# Designing a nanobody against a DUF551 protein

How can a binder cover exposed hydrophobic side chains while also satisfying the acidic groups and loop backbone around them? That is the problem posed by this site on a DUF551 domain-containing protein from Pseudomonadota. The interfaces described here are predicted, and the changes in binding are computed from them, not measured.

Target sequence: MSHLKDKLPKNWVLIQEEKESIFSNELKRELILGHVLFDKKAVAIARKEGEDDILFFFENQEDQYAEVHLTWNHETNPIWPSTLLFRSFNDWKKTIEDDDSE

Starting nanobody: EVQLVESGGRLVRTGGSLRLSCAASGYTFRRYETGWFRQAPGKEREVVAAITGRGGQTWYADSVKGRFTISRDNAKNTVYLQMNSLKPEDTAVYYCARADHSRGSSDIGERFKYWGQGTQVTVSS

Predicted structure:
């Protein structure tokens, strides 16, 4: 897997390797049975500056990326945290750019 | 401004079907969860169903599973609730609501900040 600071959409920054587990562990803590990401191994890649939107990568699945709005709460309803799935980094980036132009 | 407008509520017989619509405006529709709630006379408002912004995940209260279906049409900025096999117990005012992405309570009802005015559904025997 590769990604670069220069490829991220505006207002998104890379998550430093030493801080990655903060976000991947928080995702695991928020997930309960029934959530689309439950029991999947995630790697946090990028975050939206000043917000709780995180891009996660998943090895070995067709939708390799998820944008998640972390709540920093122990969830009891599997609709939370809000999750958007993408087949590729470029599909995610395109969606961000389209949303910003609206 | 954020607006949600429900429509489609009416009188139907037990066993009948009804489709409610929630027209949304004033925000980027596909990025926010939408829920359907209902409130019967003398009872607290309860969540019935919810759907993620792009429709990838749905949730249903046990009392409606298998009978109700939530869906969305992002081109029309509209969320639907298809209600089948209706019972007198489904009689209520139905509301749609949009989630707030701020950090919040574990109570699902407290996550929904913007509400429509409601549409009445009455199921007769």
């Amino acid at each position: 897997m590769s990604h670069l600071k220069d490829k991220l959409p505006k207002n998104w920054v890379l998550i430093q390797e030493e801080k990655e587990s903060i976000f991947s562990n928080e995702l695991k803590r928020e997930l309960i049975l029934g959530h689309v990401l439950f029991d999947k191994k995630a790697v946090a890649i990028a975050r939206k500056e000043g917000e709780d939107d995180i891009l996660f990568f998943f090895e070995n699945q067709e939708d390799q990326y998820a944008e998640v709005h972390l709540t920093w709460n122990h969830e009891t309803n599997p609709i939370w945290p809000s999750t958007l799935l993408f087949r590729s980094f470029n599909d995610w980036k395109k969606t961000i750019e389209d949303d910003d132009s609206e | 401004e954020v607006q949600l407008v429900e429509s489609g509520g009416r009188l139907v017989r037990t066993g009948g079907s009804l489709r409610l619509s929630c027209a949304a405006s004033g925000y980027t529709f596909r990025r926010y969860e939408t829920g359907w709630f209902r409130q019967a006379p003398g009872k607290e408002r309860e969540v019935v169903a919810a759907i993620t912004g792009r429709g990838g995940q749905t949730w249903y209260a046990d009392s409606v599973k298998g009978r109700f279906t939530i869906s969305r049409d992002n081109a029309k900025n509209t969320v639907y609730l298809q209600m089948n096999s209706l019972k007198p117990e489904d009689t209520a005012v139905y509301y749609c609501a949009r989630a707030d992405h701020s950090r919040g309570s574990s109570d699902i009802g407290e996550r929904f900040k913007y509400w429509g005015q409601g549409t009445q559904v009455t199921v007769s025997s």

Numbering runs sequentially along each chain, not by an antibody scheme. Every mutation is in the nanobody, and each mutant is built on and compared with the running best.

1. What comes of changing arginine 54 to threonine and glycine 104 to asparagine? Arg54 in CDR2 rests on target Leu84, while Gly104 in CDR3 grazes target Asn73. Predicted binding is stronger, and this becomes the running best. Thr54 keeps the Leu84 contact, and Asn104 lies against target Thr71, hydrogen-bonding to its backbone and to Asn73. These bonds may explain the gain, though neither mutation is tested alone.

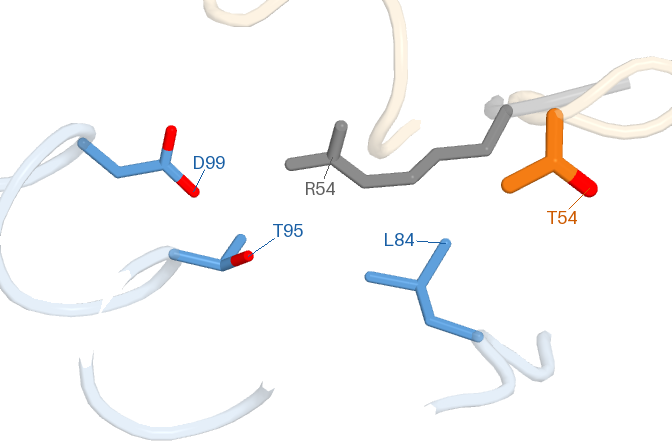
Arginine 54 (gray) to threonine (orange), with target Leu84, Thr95 and Asp99 in blue. Throughout, dashed lines are the polar contacts of just the one model drawn; only those that persist from model to model count as bonds in the text.

2. What about arginine 111 to asparagine with phenylalanine 112 to valine? Both original CDR3 residues lean on target Trp80, and Arg111 forms a salt bridge with target Glu75. The mutant ranks lower and is dropped. Its pose is uncertain, so loss of the bridge and of tryptophan packing is only a plausible cause.

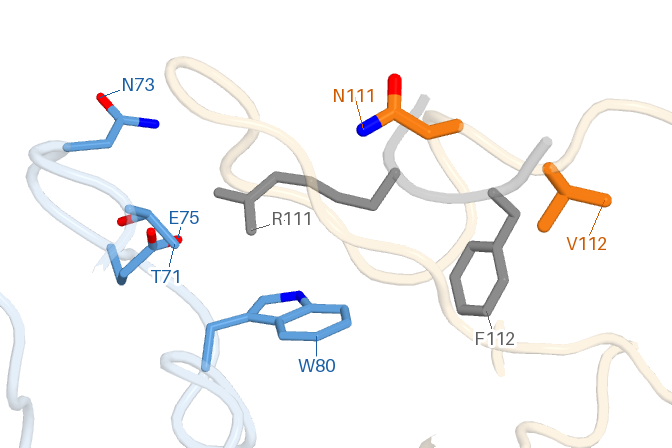
Arginine 111 to asparagine and phenylalanine 112 to valine, near target Glu75 and Trp80.

3. How does glutamine 57 to glutamate fare? Gln57 in CDR2 hydrogen-bonds to the target backbone at Gly34 and Pro78. Predicted binding is essentially unchanged, and the running best stays. Glu57 instead contacts target Val36 and bonds to its backbone, apparently an even trade.

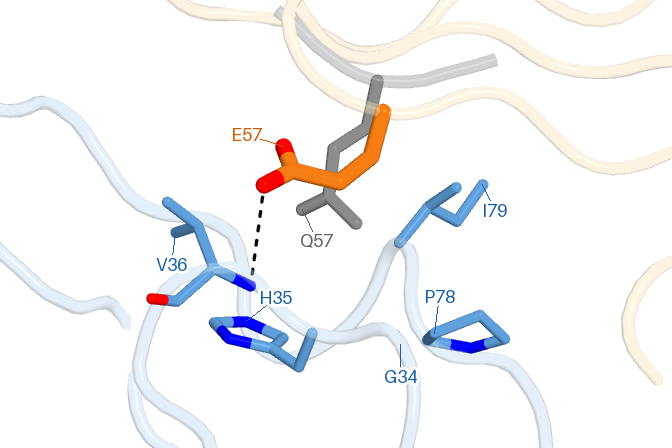
Glutamine 57 to glutamate, beside target Gly34, Val36 and Pro78.

4. What does arginine 31 to tyrosine do? In CDR1, Arg31 makes salt bridges with target Glu67 and Asp99 and touches Leu84. Predicted binding weakens, so arginine stays. The mutant cannot be placed reliably, but a neutral ring presumably cannot replace a positive charge shared between acids.

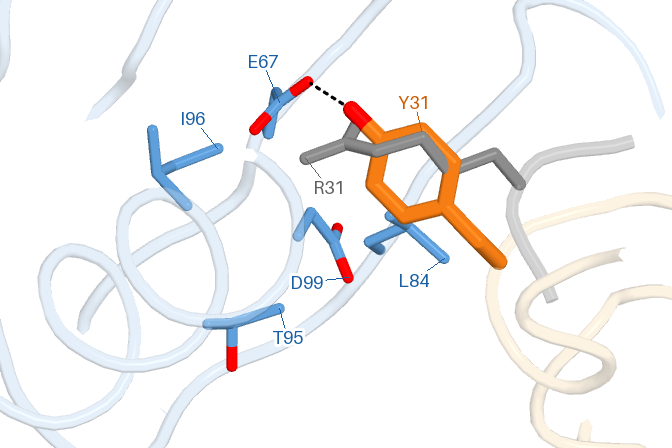
Arginine 31 to tyrosine, with target Glu67, Leu84 and Asp99.

5. What follows from threonine 28 to valine, serine 105 to tyrosine and phenylalanine 112 to leucine? Thr28 in CDR1 brushes target Asp99 and Glu102, Ser105 in CDR3 has no consistent partner, and Phe112 meets target Trp80. This combination ranks lower and is set aside. With no dependable pose, contacts cannot explain why.

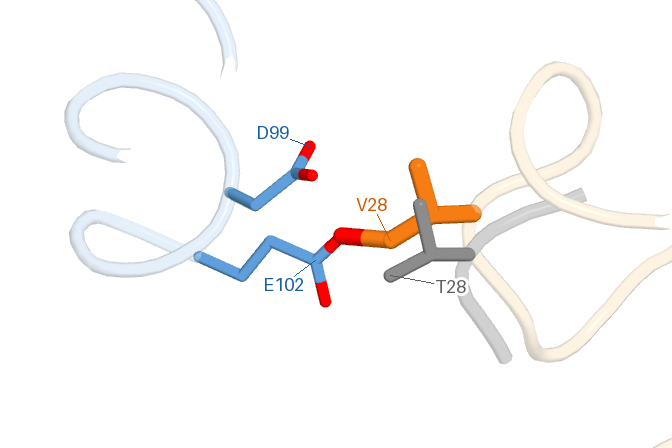
Threonine 28 to valine, near target Asp99 and Glu102.

6. How about glutamate 33 to glutamine, glutamine 57 to tyrosine, threonine 58 to serine and arginine 111 to proline? Glu33 in CDR1 touches target Trp80 and hydrogen-bonds to Ser82. Gln57 bonds to the target backbone, Thr58 skims target Ile79, and Arg111 engages target Glu75 and Trp80. Predicted binding is far weaker, and nothing is kept. The geometry is unresolved, though removing Arg111's charge is one suspect.

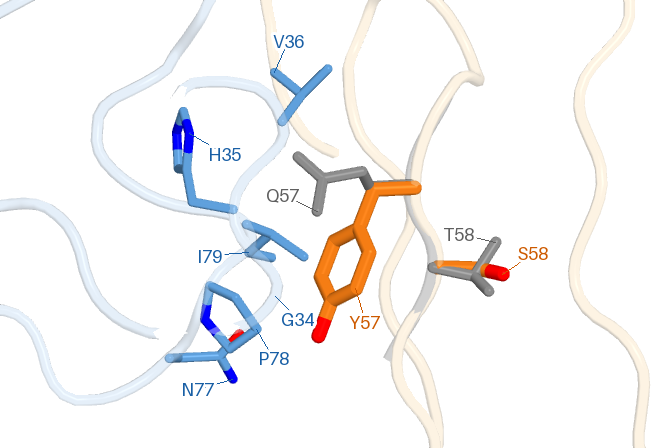
Glutamine 57 to tyrosine and threonine 58 to serine, overlaid on the earlier design's pose near target Gly34, Pro78 and Ile79.

7. What happens with arginine 30 to tyrosine, threonine 52 to serine and isoleucine 108 to leucine? Arg30 in CDR1 pairs with target Asp99, Thr52 in CDR2 rests on target Ile79, and Ile108 in CDR3 on target Trp80. The mutant ranks higher and becomes the running best. Tyr30 lies against target Leu84, Ser52 scarcely reaches Ile79, and Leu108 retains Trp80. Nanobody Glu33 and Gln57 also settle against Ile79, so added packing may outweigh the lost salt bridge.

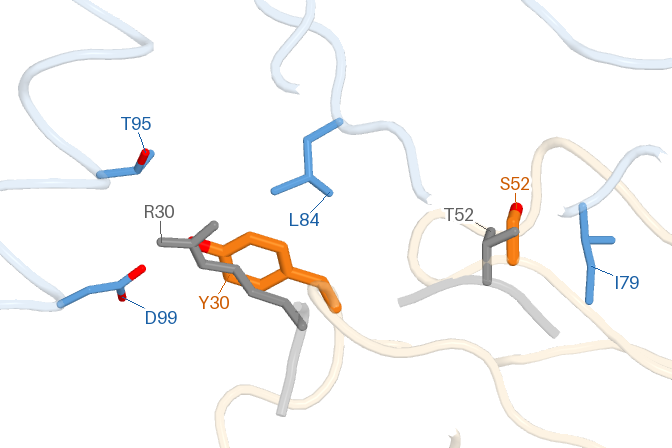
Arginine 30 to tyrosine and threonine 52 to serine, with target Ile79, Leu84 and Asp99.

8. Where does asparagine 104 to histidine lead? Asn104 touches target Thr71 and hydrogen-bonds to it and Asn73. The ranking is about level, so asparagine remains. His104 reproduces these contacts, suggesting that either polar side chain can serve.

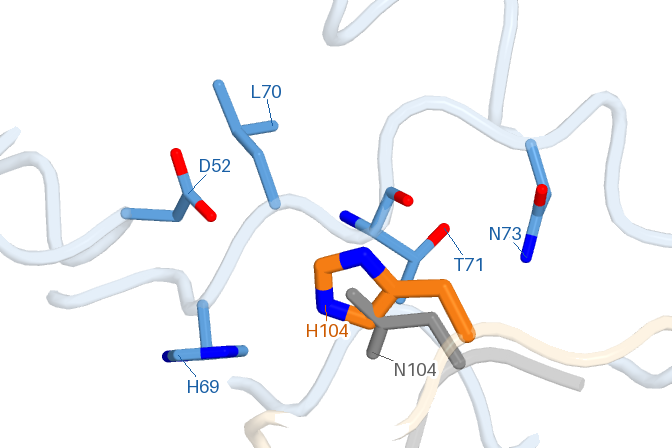
Asparagine 104 to histidine, beside target Thr71 and Asn73.

9. What results from glutamate 33 to proline, glycine 53 to proline, glutamine 57 to glutamate and histidine 101 to phenylalanine? Glu33 contacts target Ile79, Trp80 and Ser82, Gly53 in CDR2 lacks a regular partner, and Gln57 touches target His35, Val36 and Ile79. His101 in CDR3 hydrogen-bonds to target His69 and Ser82. Predicted binding strengthens, and all four carry forward. Pro33 keeps the old packing, Pro53 reaches target Leu84, Glu57 bonds to the Val36 backbone, and Phe101 spans His69, Trp80 and Ser82. Hydrogen bonds to Ser82 and His69 disappear, so nonpolar coverage may matter more here, although no single mutation can be credited.

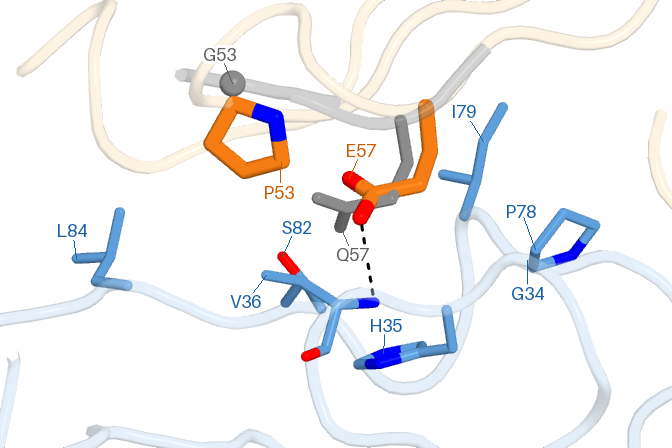
Glutamine 57 to glutamate and glycine 53 to proline, with target His35, Val36, Ile79 and Leu84.

10. What is the effect of glycine 56 to leucine? This CDR2 glycine makes no lasting contact with the target. The mutant ranks higher and takes over as the running best. Leu56 meets target Val36, probably burying hydrophobic surface. Nanobody Tyr30 also gains contact with target Thr95 and a hydrogen bond to Asp99, which may contribute.

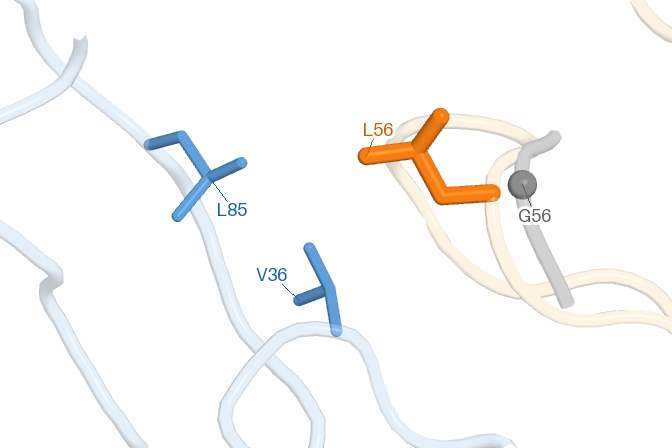
Glycine 56 to leucine, near target Val36 and Leu85.

11. How do leucine 56 to methionine and leucine 108 to isoleucine fare together? Leu56 touches target Val36, and Leu108 touches target Asn77 and Trp80. Predicted binding is weaker, so both leucines stay. Met56 keeps Val36 and adds target Leu85, but Ile108 only grazes its partners. Looser packing at 108 may be responsible.

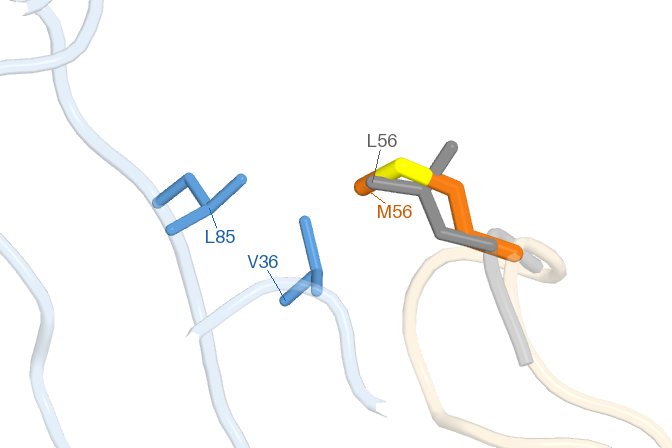
Leucine 56 to methionine, near target Val36 and Leu85.

12. What about tyrosine 30 to lysine, isoleucine 51 to threonine, proline 53 to leucine and leucine 108 to valine? Tyr30 covers target Leu84, Thr95 and Asp99, and Ile51 in CDR2 brushes target Ile79. Pro53 meets Leu84, and Leu108 meets target Asn77 and Trp80. The mutant ranks far lower and is discarded. Lys30 makes only a salt bridge with Asp99, Thr51 remains marginal, Leu53 spreads over target Ser82 to Leu84, and Val108 loses Trp80. Nanobody Pro33 and Ala50 also release Ile79, and Leu56 leaves target Val36, suggesting a widespread loss of hydrophobic fit.

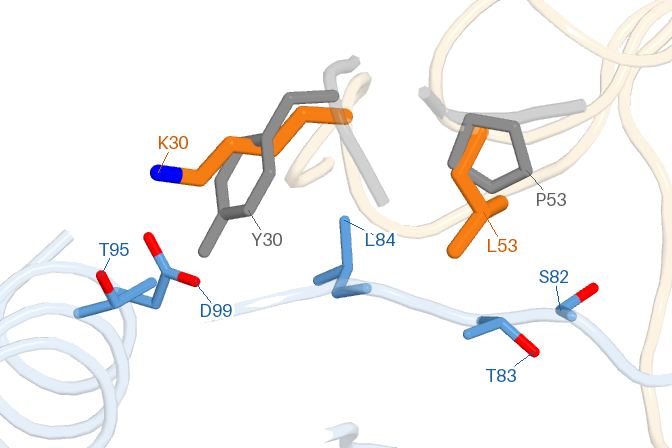
Tyrosine 30 to lysine and proline 53 to leucine, with target Ser82, Leu84 and Asp99.

13. What comes of phenylalanine 101 to leucine with phenylalanine 112 to tyrosine? Both rings contact target Trp80, and Phe101 also covers target His69 and Ser82. Weaker predicted binding leaves the running best in place. The replacements keep those partners, so the contacts give no clear explanation, though nanobody Leu108 slips off Trp80.

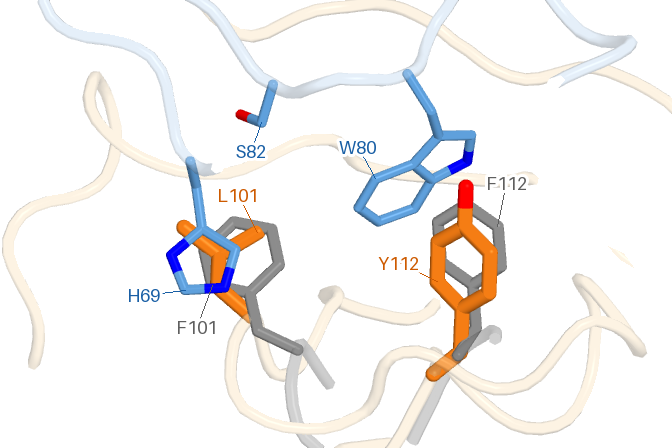
Phenylalanine 101 to leucine and phenylalanine 112 to tyrosine, around target His69, Trp80 and Ser82.

14. What happens with asparagine 104 to serine and leucine 108 to tyrosine? Asn104 now hydrogen-bonds to target Asn73, while Leu108 sits against target Asn77 and Trp80. The pair ranks much lower, and neither is kept. Ser104 makes a backbone hydrogen bond with Asn73, and Tyr108 retains both partners. Nanobody Tyr30 and Pro33 lose some packing, so the bulkier ring may shift the binder, but its effect is not isolated.

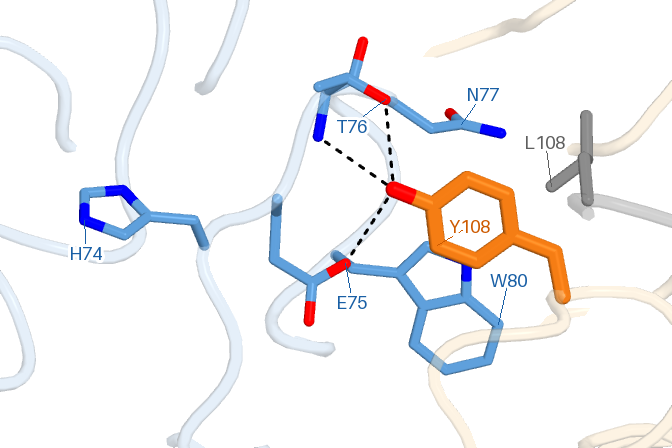
Leucine 108 to tyrosine, beside target Asn77 and Trp80.

15. What does arginine 111 to methionine do? Arg111 pairs with target Glu75 and lies along Trp80. Predicted binding is much weaker, and arginine stays. Met111 preserves the Trp80 contact but cannot form the salt bridge. This single mutation suggests that the charge matters, consistent with the earlier asparagine and proline mutants.

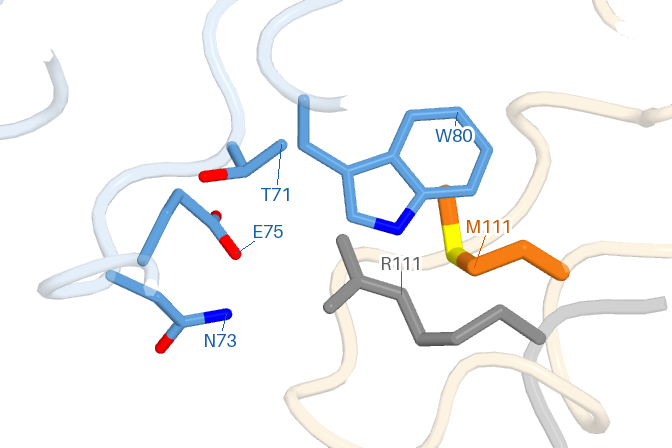
Arginine 111 to methionine, with target Glu75 and Trp80.

16. How about tyrosine 30 to phenylalanine and phenylalanine 101 to aspartate? Tyr30 contacts target Leu84 and Thr95 and hydrogen-bonds to Asp99, while Phe101 covers target His69, Trp80 and Ser82. This mutant ranks far lower and is not adopted. Phe30 loses Asp99, and Asp101 trades packing against Trp80 and Ser82 for hydrogen bonds. Both the missing hydroxyl and the cost of burying a carboxylate could contribute.

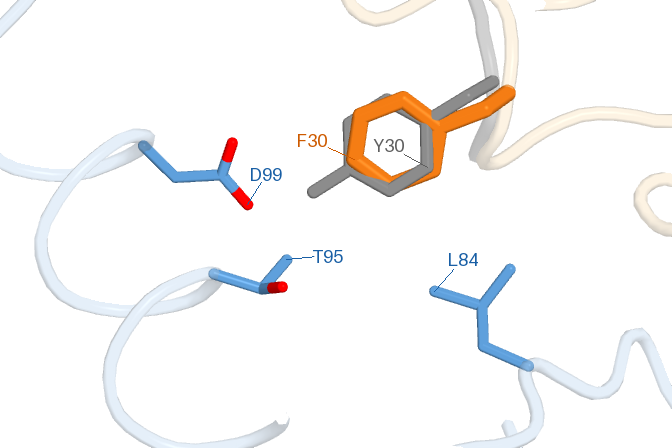
Tyrosine 30 to phenylalanine, with target Leu84, Thr95 and Asp99.

The overall best is mutant 10, which also carries the mutations of mutants 1, 7 and 9. It ranks far higher than the start, and its interface is predicted with confidence.

Its sequence: EVQLVESGGRLVRTGGSLRLSCAASGYTFYRYPTGWFRQAPGKEREVVAAISPTGLETWYADSVKGRFTISRDNAKNTVYLQMNSLKPEDTAVYYCARADFSRNSSDLGERFKYWGQGTQVTVSS

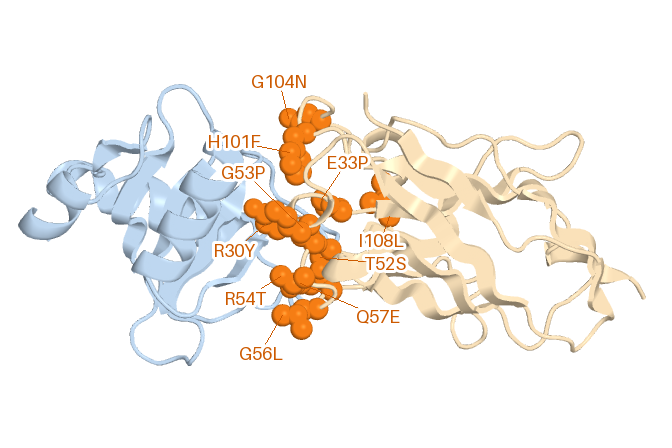
The final complex, with the target pale blue, the nanobody pale orange and the changed side chains as orange spheres.

The predictions favor a close hydrophobic fit anchored by arginines. Nanobody Arg31 pairs with target Glu67 and Asp99, and Arg111 with target Glu75. Nonpolar Pro33, Phe101, Leu108 and Phe112 surround target Trp80. Tyr30 and Pro53 cover target Leu84, with the tyrosine also bonding to Asp99. Target Val36 takes hydrophobic Leu56 against its side chain and Glu57 at its backbone, although glutamate alone ranks level with glutamine. Nanobody position 104 suits a hydrogen-bonding residue such as asparagine or histidine.

The same predictions argue against neutralizing either arginine. Less directly, since the evidence comes from combined mutations, they disfavor an acid at nanobody position 101 and the replacements tried for Tyr30, Leu108 and Phe112. In these models, a new polar contact seldom seems to repay the packing it displaces.